Designing a minibinder against a Mesorhizobium cupin domain protein

The binder covered a surface made of a target helix, the strands beside it and several adjoining loops. The target was a cupin domain protein from Mesorhizobium, and the binder was an 82-residue minibinder that faced it mainly with its second helix. All structures and binding effects described here were predicted by computation, not measured.

Target sequence: MSIQKKSAPAEHLLMFLDTLVSVRLSASAGEDRISIIEHRMPYGSKTPMHIHRKEDEVFHVLDGTMRFRVEGKDTVAHAGQIVLAPKGIPHAFRVESVSGARCLTITTGGDFERMLREMAKPAASAELMPYVEPNLHIQQALAMACARNNIDIIGGPIA

Starting binder sequence: DEEEEELDEDEKKELRELEKKIDKMFRELIKENPGVKNKRVKKNLRALIKYWGYIIFIRRIVRRRARKGGKFGFSDFDLRRQ

Co-folded model of the target and the binder:
Amino acid sequence: MSIQKKSAPAEHLLMFLDTLVSVRLSASAGEDRISIIEHRMPYGSKTPMHIHRKEDEVFHVLDGTMRFRVEGKDTVAHAGQIVLAPKGIPHAFRVESVSGARCLTITTGGDFERMLREMAKPAASAELMPYVEPNLHIQQALAMACARNNIDIIGGPIA
Amino acid sequence: DEEEEELDEDEKKELRELEKKIDKMFRELIKENPGVKNKRVKKNLRALIKYWGYIIFIRRIVRRRARKGGKFGFSDFDLRRQ
Repeated sequence: MSIQKKSAPAEHLLMFLDTLVSVRLSASAGEDRISIIEHRMPYGSKTPMHIHRKEDEVFHVLDGTMRFRVEGKDTVAHAGQIVLAPKGIPHAFRVESVSGARCLTITTGGDFERMLREMAKPAASAELMPYVEPNLHIQQALAMACARNNIDIIGGPIA
Repeated sequence: DEEEEELDEDEKKELRELEKKIDKMFRELIKENPGVKNKRVKKNLRALIKYWGYIIFIRRIVRRRARKGGKFGFSDFDLRRQ
């Protein structure tokens, strides 16, 4: 099977579920294990409600509009805004702009990055695909990868 | 509350059938895959299947009712009480 070469995506461009991701700074680069990952997400992209047991997660919205629910409280964040999901606190988000959204996720410890690398595949192109609800196979893989990386899934996505 | 946003009897039946399907799928996955038997994995998977399934179901109901007249919203519906 040949790889499409319309754009020359960097070797590090990944597809995580329906999200194009790029690890901008790996947790392995520094002693404090700061990880910065850029996400490009289609309209309707969403996470389950979940907890990172061992690391804070910071979202920096770069483009579009994202709804975050942190400990039951909603914040609608636009380009330039930052949302903190503290260690141990339930959170989820949903992309609400029809053109999609782009954000950075910033974590310490490397758990999220490791989970993402276990799940992700090299991107076939830099084109963003429409959001698709995860099928049962994907749900199983996600449950296992999260469990291996100190991430508890405690509920569904924002409705 | 006299204008409750609740499921009608047919919709309740659909929900019960979804719950049975979810339970069956979950039991079969545990049986077929030793990795799913880990307690933390089971907990994560149950949450994903259950709540993602409910969200899809609710969205279908809302779309169906919108085609009939658009008078129902599920934004306040609490799935955890089902």

Each design made changes to the best binder found so far, called the working design, and was compared with it. Every change was to a binder residue.

Design 1 was V36H/L48S. The binder's V36, in a loop, rested against target Q140, while L48, in the second helix, nestled among target P48, Q139, L142, A143 and I153. The predicted result was a loss of binding relative to the working design, which remained the starting binder. No reliable bound arrangement emerged. A small, polar serine probably could not fill leucine's largely nonpolar site, although the histidine may also have contributed.

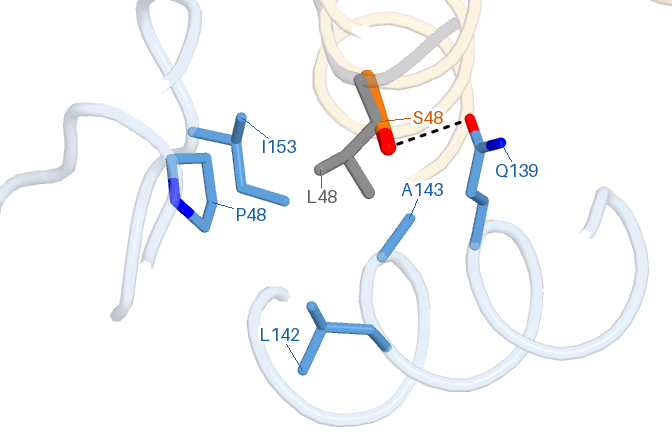
L48S is shown with target P48, Q139, L142, A143 and I153, with the old side chain gray, the new one orange and target residues blue. The close-ups each come from a single predicted structure, whose polar contacts are dashed; the discussion ignores those that don't recur across predictions.

Design 2 was L45Q/R59N, both in the second helix. L45 lay against Q139, Q140 and A143 of the target helix, and R59 formed a salt bridge with target E133 while sitting near the similarly charged target K46. The variant was predicted to bind less avidly than the working design and was set aside. Its position on the target was uncertain. Either a polar amide in place of leucine or the loss of the charge pair could have been responsible.

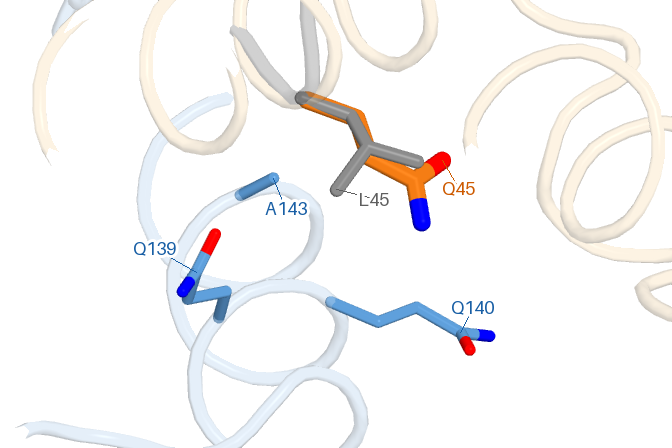
L45Q is shown with target Q139, Q140 and A143.

Design 3 was M25A/I49L. M25 in the first helix and I49 in the second both touched target L136, and the backbone of I49 hydrogen-bonded to target Q139. The modelled interaction was weakened, so neither change was kept. With no dependable complex to inspect, one can only infer that shortening methionine and moving isoleucine's branch point left target L136 less snugly covered.

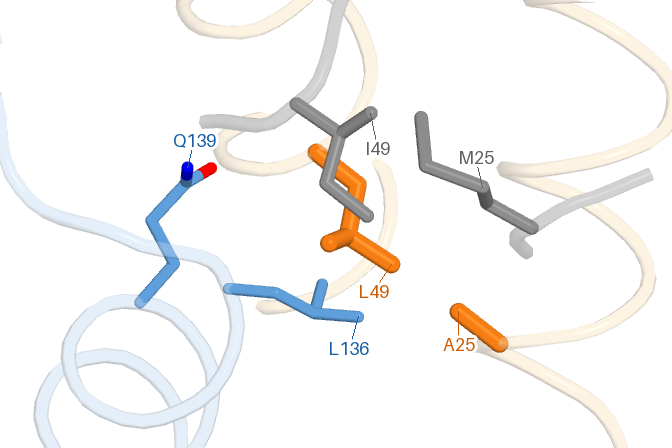
I49L and M25A are shown with target L136 and Q139.

Design 4 was K43Y/A47L. Both positions faced target I153 from the second helix, K43 just grazing it and A47 sitting against it. With these changes, the binder was expected to bind far worse, and they were dropped. It could not be placed with confidence. Alanine lets a helix approach a surface closely, so added bulk at either position may have held it off the target strand.

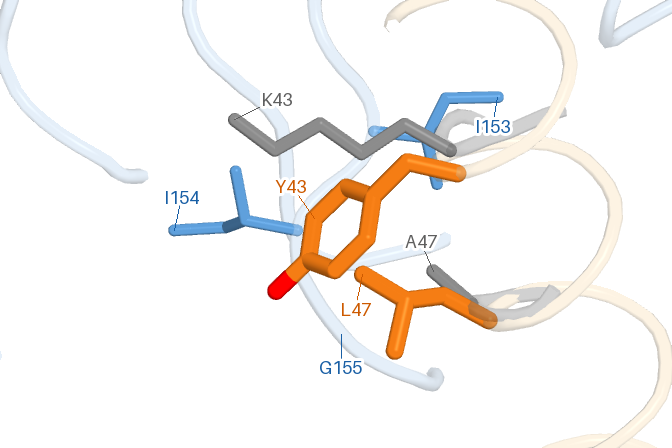
A47L and K43Y are shown with target I153, I154 and G155.

Design 5 was V36I/L45A. V36 touched target Q140 from the loop, and L45 covered target Q139, Q140 and A143. The predicted grip was much looser than before, and the working design stood. No convincing complex was obtained. Valine to isoleucine is a modest step, so the likelier cause was cutting leucine back to a methyl group, which would leave part of the target helix uncovered.

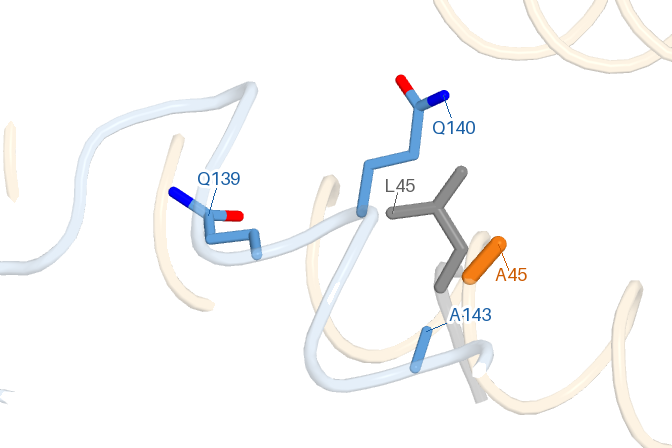
L45A is shown with target Q139, Q140 and A143.

Design 6 was K43Y/I55R. K43 brushed target I153, and I55, further along the second helix, lay against P157 and A159 at the end of the target chain. The calculation gave a large loss of binding, and the pair was discarded. The binding geometry was unresolved. Arginine may have been repelled by the nearby target K46, but K43Y had now appeared in two large losses and was also a suspect.

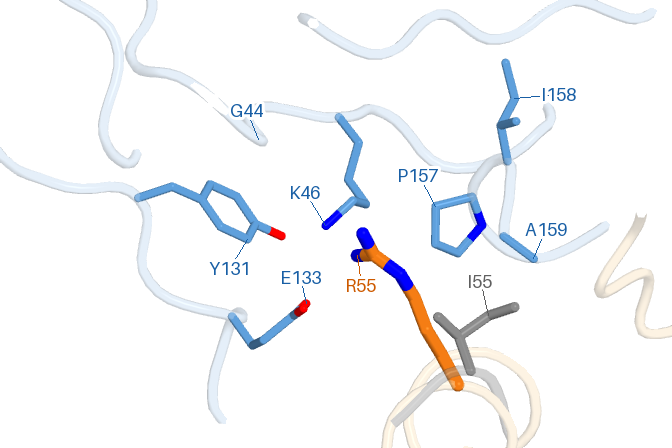
I55R is shown with target K46, E133, P157 and A159.

Design 7 was R40F/R59N. R40, early in the second helix, touched target A147 and formed a salt bridge with target D152, close to the positive target R53. R59 paired with target E133. The variant was predicted to bind less avidly and was not adopted. There was no trustworthy model of the complex. Neither replacement could form a salt bridge, and phenylalanine seemed a poor match for the charged surroundings of position 40.

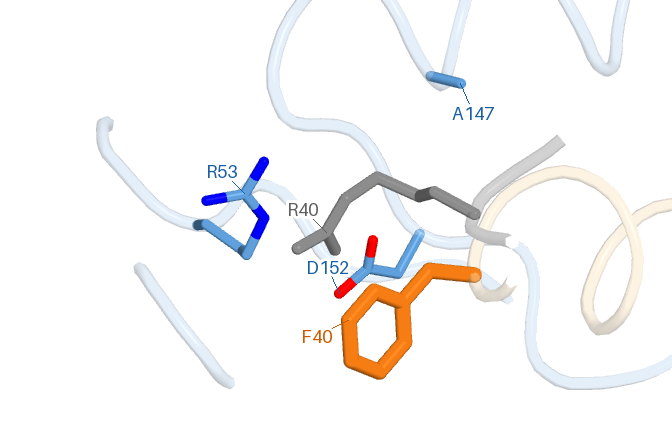
R40F is shown with target R53, A147 and D152.

Design 8 was N33H/A47G. The loop residue N33 made only glancing contact with target Q140, and A47 met target I153. The computed interaction was greatly weakened, leaving the working design unchanged. Where the variant would sit was unclear. Glycine removes the methyl contact and tends to destabilize helices, which offered a plausible explanation, though the histidine's share was unknown.

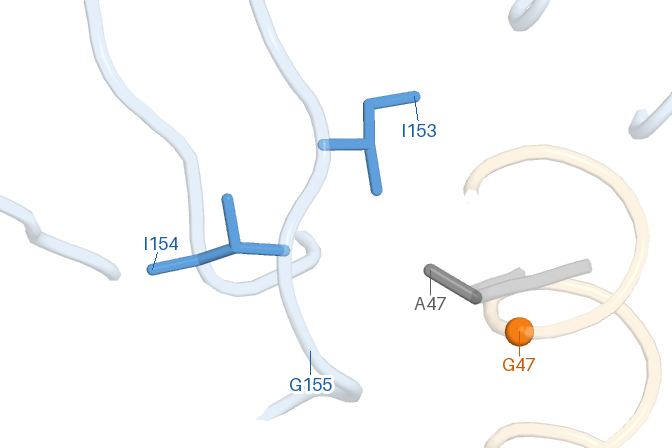
A47G is shown with target I153, I154 and G155.

Design 9 was L45S/R59L. It replaced the leucine over target Q139, Q140 and A143, and the arginine paired with target E133. The binder was expected to bind much worse with these changes, and neither was retained. The modelling did not settle on a bound structure. Serine would offer little nonpolar surface to the target helix, and leucine could neither pair with nor hydrogen-bond to a glutamate side chain, so both may have mattered.

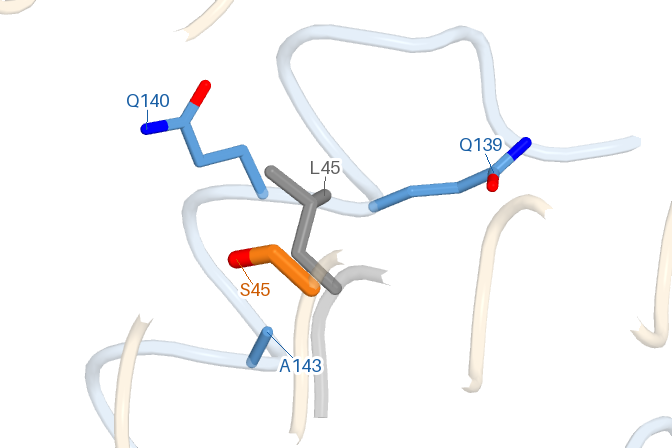
L45S is shown with target Q139, Q140 and A143.

Design 10 was L48A/I49A. The binder's L48 reached target P48, Q139, L142, A143 and I153, while its neighbor I49 touched target L136 and hydrogen-bonded through its backbone to target Q139. The modelled grip was far looser, and the design was set aside. No credible placement was found. Alanine suits a helix well, so lost hydrophobic contact at the center of the interface was a likelier reason than a disrupted helix.

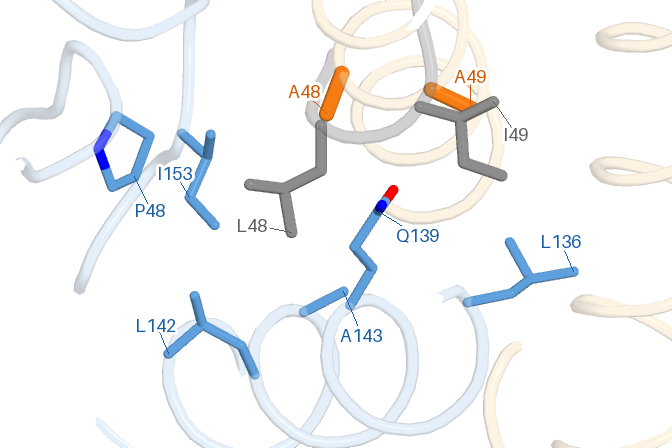
L48A and I49A are shown with target P48, L136, Q139, L142, A143 and I153.

Design 11 was E3R/W52Y. E3, near the start of the binder, had no lasting target contact. W52, in the second helix, lay against target T47, P48, E133, P134 and P157 and hydrogen-bonded to E133. The predicted result was a gain in binding, and this became the working design. R3 also stayed clear of the target. Y52 kept contact with target E133, P134 and P157 and added Q139, but gave up T47, P48 and the hydrogen bond. Elsewhere, binder I55 reached target E133, while M25 lost target L136 and R40 lost target A147. The smaller ring may have let the helix settle better, but the contacts did not clearly explain the gain, and E3R may have contributed.

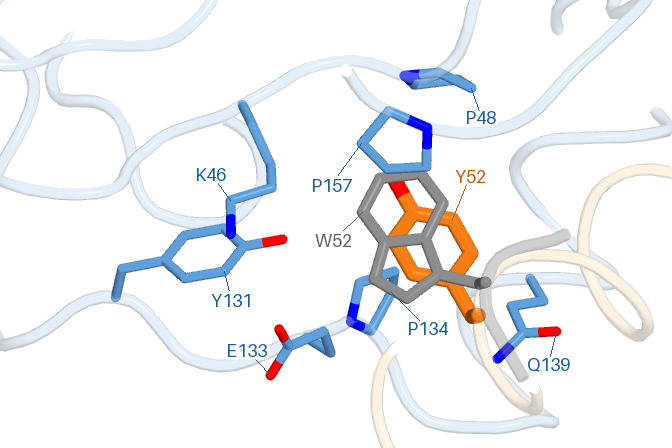
W52Y is shown with target P48, E133, P134, Q139 and P157.

Design 12 was L45F/L48R. These leucines sat a helical turn apart, L45 by target Q140 and A143, and L48 by target L142, A143 and I153. The variant was predicted to bind far less avidly, so design 11 remained the working design. Its bound position could not be established. Burying arginine's charge among nonpolar side chains would be costly, and phenylalanine may have added crowding.

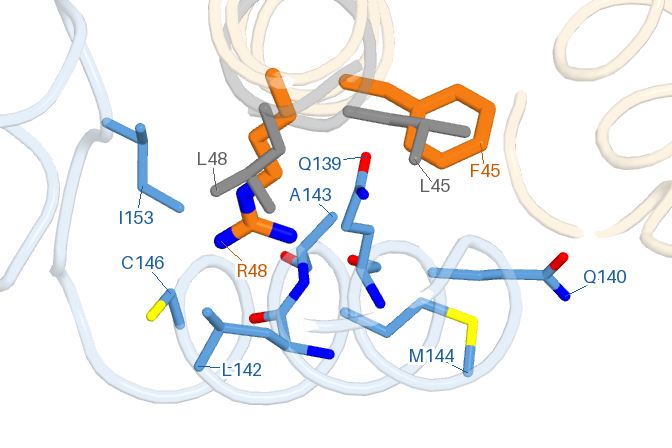
L48R and L45F are shown with target Q139, Q140, L142, A143 and I153.

Design 13 was D10E/I55D. D10, in the first helix, had no consistent target contact, and I55 touched target E133 and P157. The modelled interaction was strengthened, and both changes entered the working design. E10 remained off the interface. D55 traded isoleucine's contacts for a salt bridge with target K46, and binder Y52 lost touch with target P157. Charge complementarity was the likely benefit and would also fit the loss seen with arginine here in design 6, though neither change at 55 was tested alone.

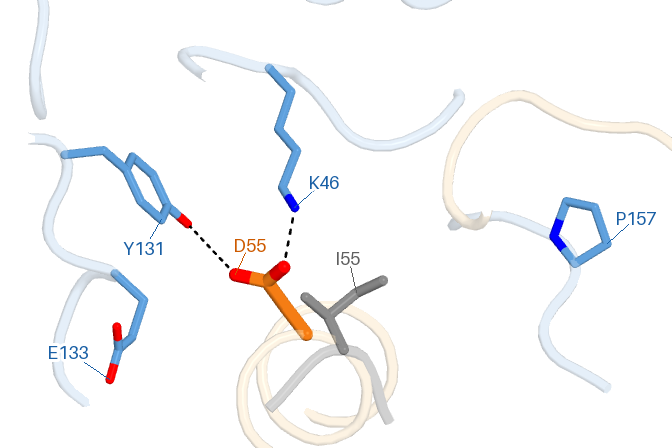
I55D is shown with target K46, Y131, E133 and P157.

Design 14 was N44F/R81E. N44, in the second helix, hydrogen-bonded to the backbone of target A143, I151 and I153 and also touched target D152. R81, in the third helix, had no persistent target contact. With this pair, the binder was expected to bind far worse, and design 13 was retained. No dependable complex emerged. Asparagine's amide can both donate and accept hydrogen bonds, whereas phenylalanine would probably crowd the site and leave the target's backbone groups without a partner.

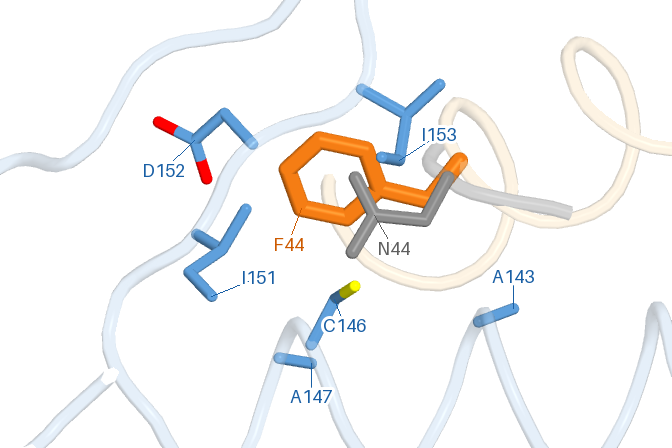
N44F is shown with target A143, I151, D152 and I153.

Design 15 was V41A/L45F. In the second helix, V41 lay against target A143, M144 and A147, and L45 against target Q140 and A143. The predicted grip was much looser, and the changes were dropped. The binder shifted: A41 only skimmed target A143 and A147, while F45 spread across target L136, Q139, Q140 and A143. Binder D55 lost its salt bridge to target K46, and R59 also moved away from that lysine. The broader contact of the ring apparently did not make up for the displacement and the lost valine packing.

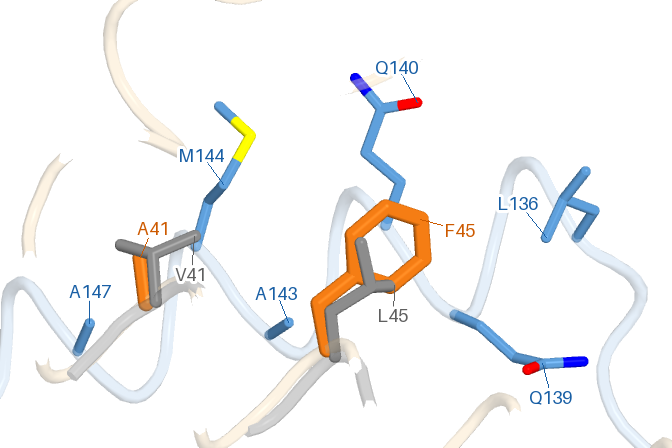
L45F and V41A are shown with target L136, Q139, Q140, A143, M144 and A147.

Design 16 was N33Y/A47Y. N33 grazed target Q140, and A47 rested on target I153. The computed result was a loss of binding, so the working design stayed as it was. Y33 hydrogen-bonded to target H137 and leaned on Q140, Y47 touched target I153 and I154, and binder L45 reached target Q139. The added contacts did not explain the loss. The binder did shift, however, perhaps because position 47 had too little room for a ring.

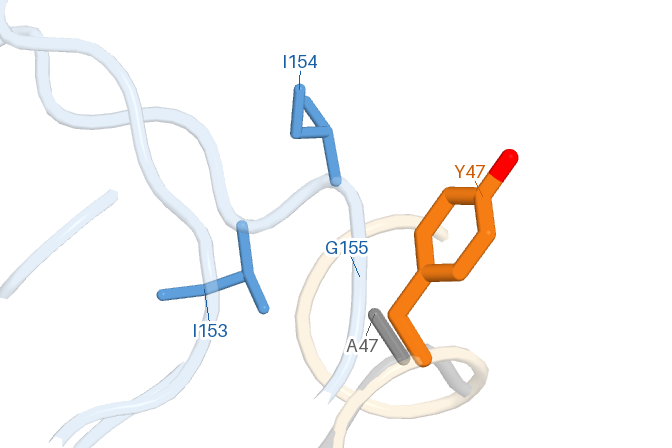
A47Y is shown with target I153, I154 and G155.

Design 17 was I22L/V36L. I22, in the first helix, had no steady contact with the target, and V36 by now only brushed target Q140. The variant was predicted to bind more avidly and became the working design. L22 stayed off the interface, while L36 lay against target Q140 and M144. Binder L45 gained target Q139 and Y54 gained target P157, though V41 lost target A147. Leucine probably reached the methionine better than valine could. Histidine and isoleucine at 36 had been paired with changes to central leucines, so they made poor comparisons, and I22L may also have helped from within the binder.

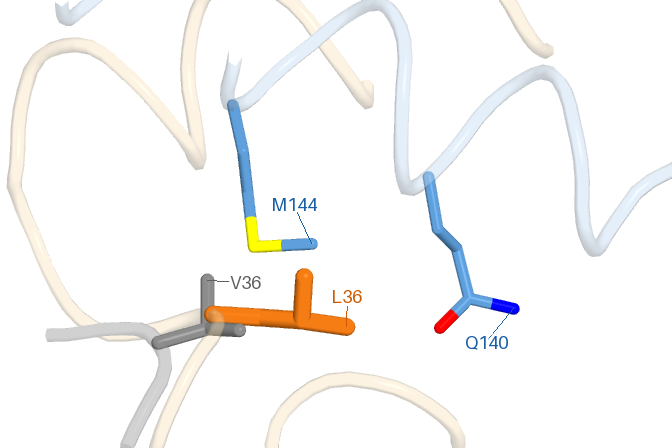
V36L is shown with target Q140 and M144.

Design 18 was R59N/R81M. R59 formed a salt bridge with target E133, and R81 had no lasting target contact. The modelled interaction was preserved at about the same strength, and the working design was kept. N59 hydrogen-bonded to target E133, while M81 found no stable partner. A neutral hydrogen bond apparently could stand in for the salt bridge. This pointed toward L45Q and R40F as the main causes of the losses in designs 2 and 7, although those were built on the starting binder.

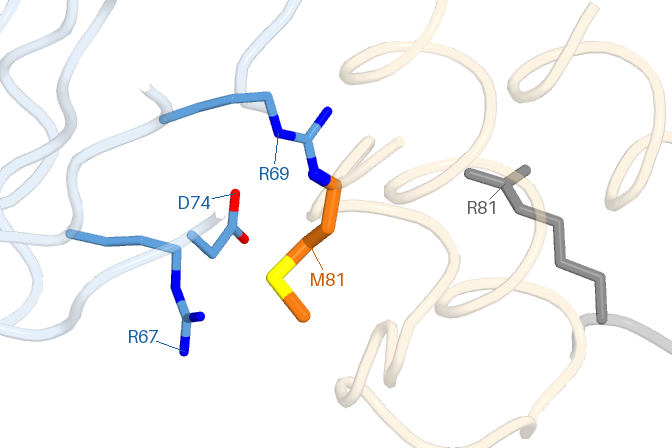
R81M is shown with target R67, R69 and D74.

The best binder overall was design 17, carrying E3R/D10E/I22L/V36L/W52Y/I55D. It was predicted to bind far better than the starting binder, and its interface was modelled with confidence.

Final binder sequence: DEREEELDEEEKKELRELEKKLDKMFRELIKENPGLKNKRVKKNLRALIKYYGYDIFIRRIVRRRARKGGKFGFSDFDLRRQ

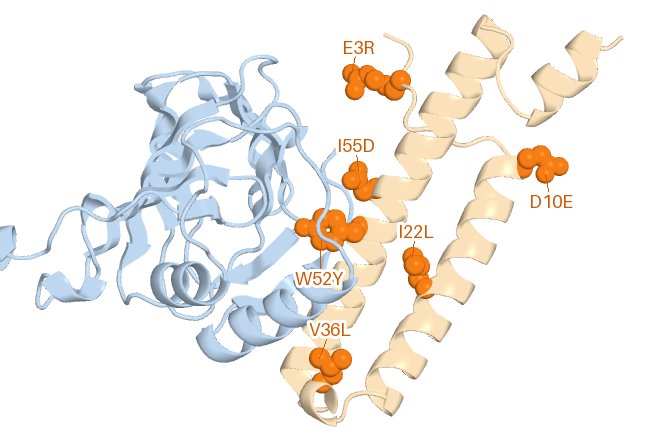
The final complex is shown with the target pale blue, the binder pale orange and the side chains that differ from the start as orange spheres.

Because changes always came in pairs, the preferences of single positions remained inferences. At the center, the predictions favored aliphatic binder side chains of the right size: V41 against target A143 and M144, L45 against target Q139, Q140 and A143, L48 against target L142, A143 and I153, and I49, helped by M25 and L29, over target L136. They also favored asparagine at 44 to hydrogen-bond to the target backbone, alanine at 47 beside target I153, and leucine at 36 to reach target M144.

Toward the edges, the predictions favored tyrosine at 52 by target E133 and P134, aspartate at 55 opposite target K46, arginine at 40 for target D152, and either arginine or asparagine at 59 for target E133. Binder Y51 also hydrogen-bonded to the backbone of target T47 but was never varied. The designs predicted to bind worse argued against shrinking the central hydrophobic residues or making them polar, against aromatic rings at 40, 43, 44, 45 and 47, against glycine or leucine at 47, and against a positive charge at 55.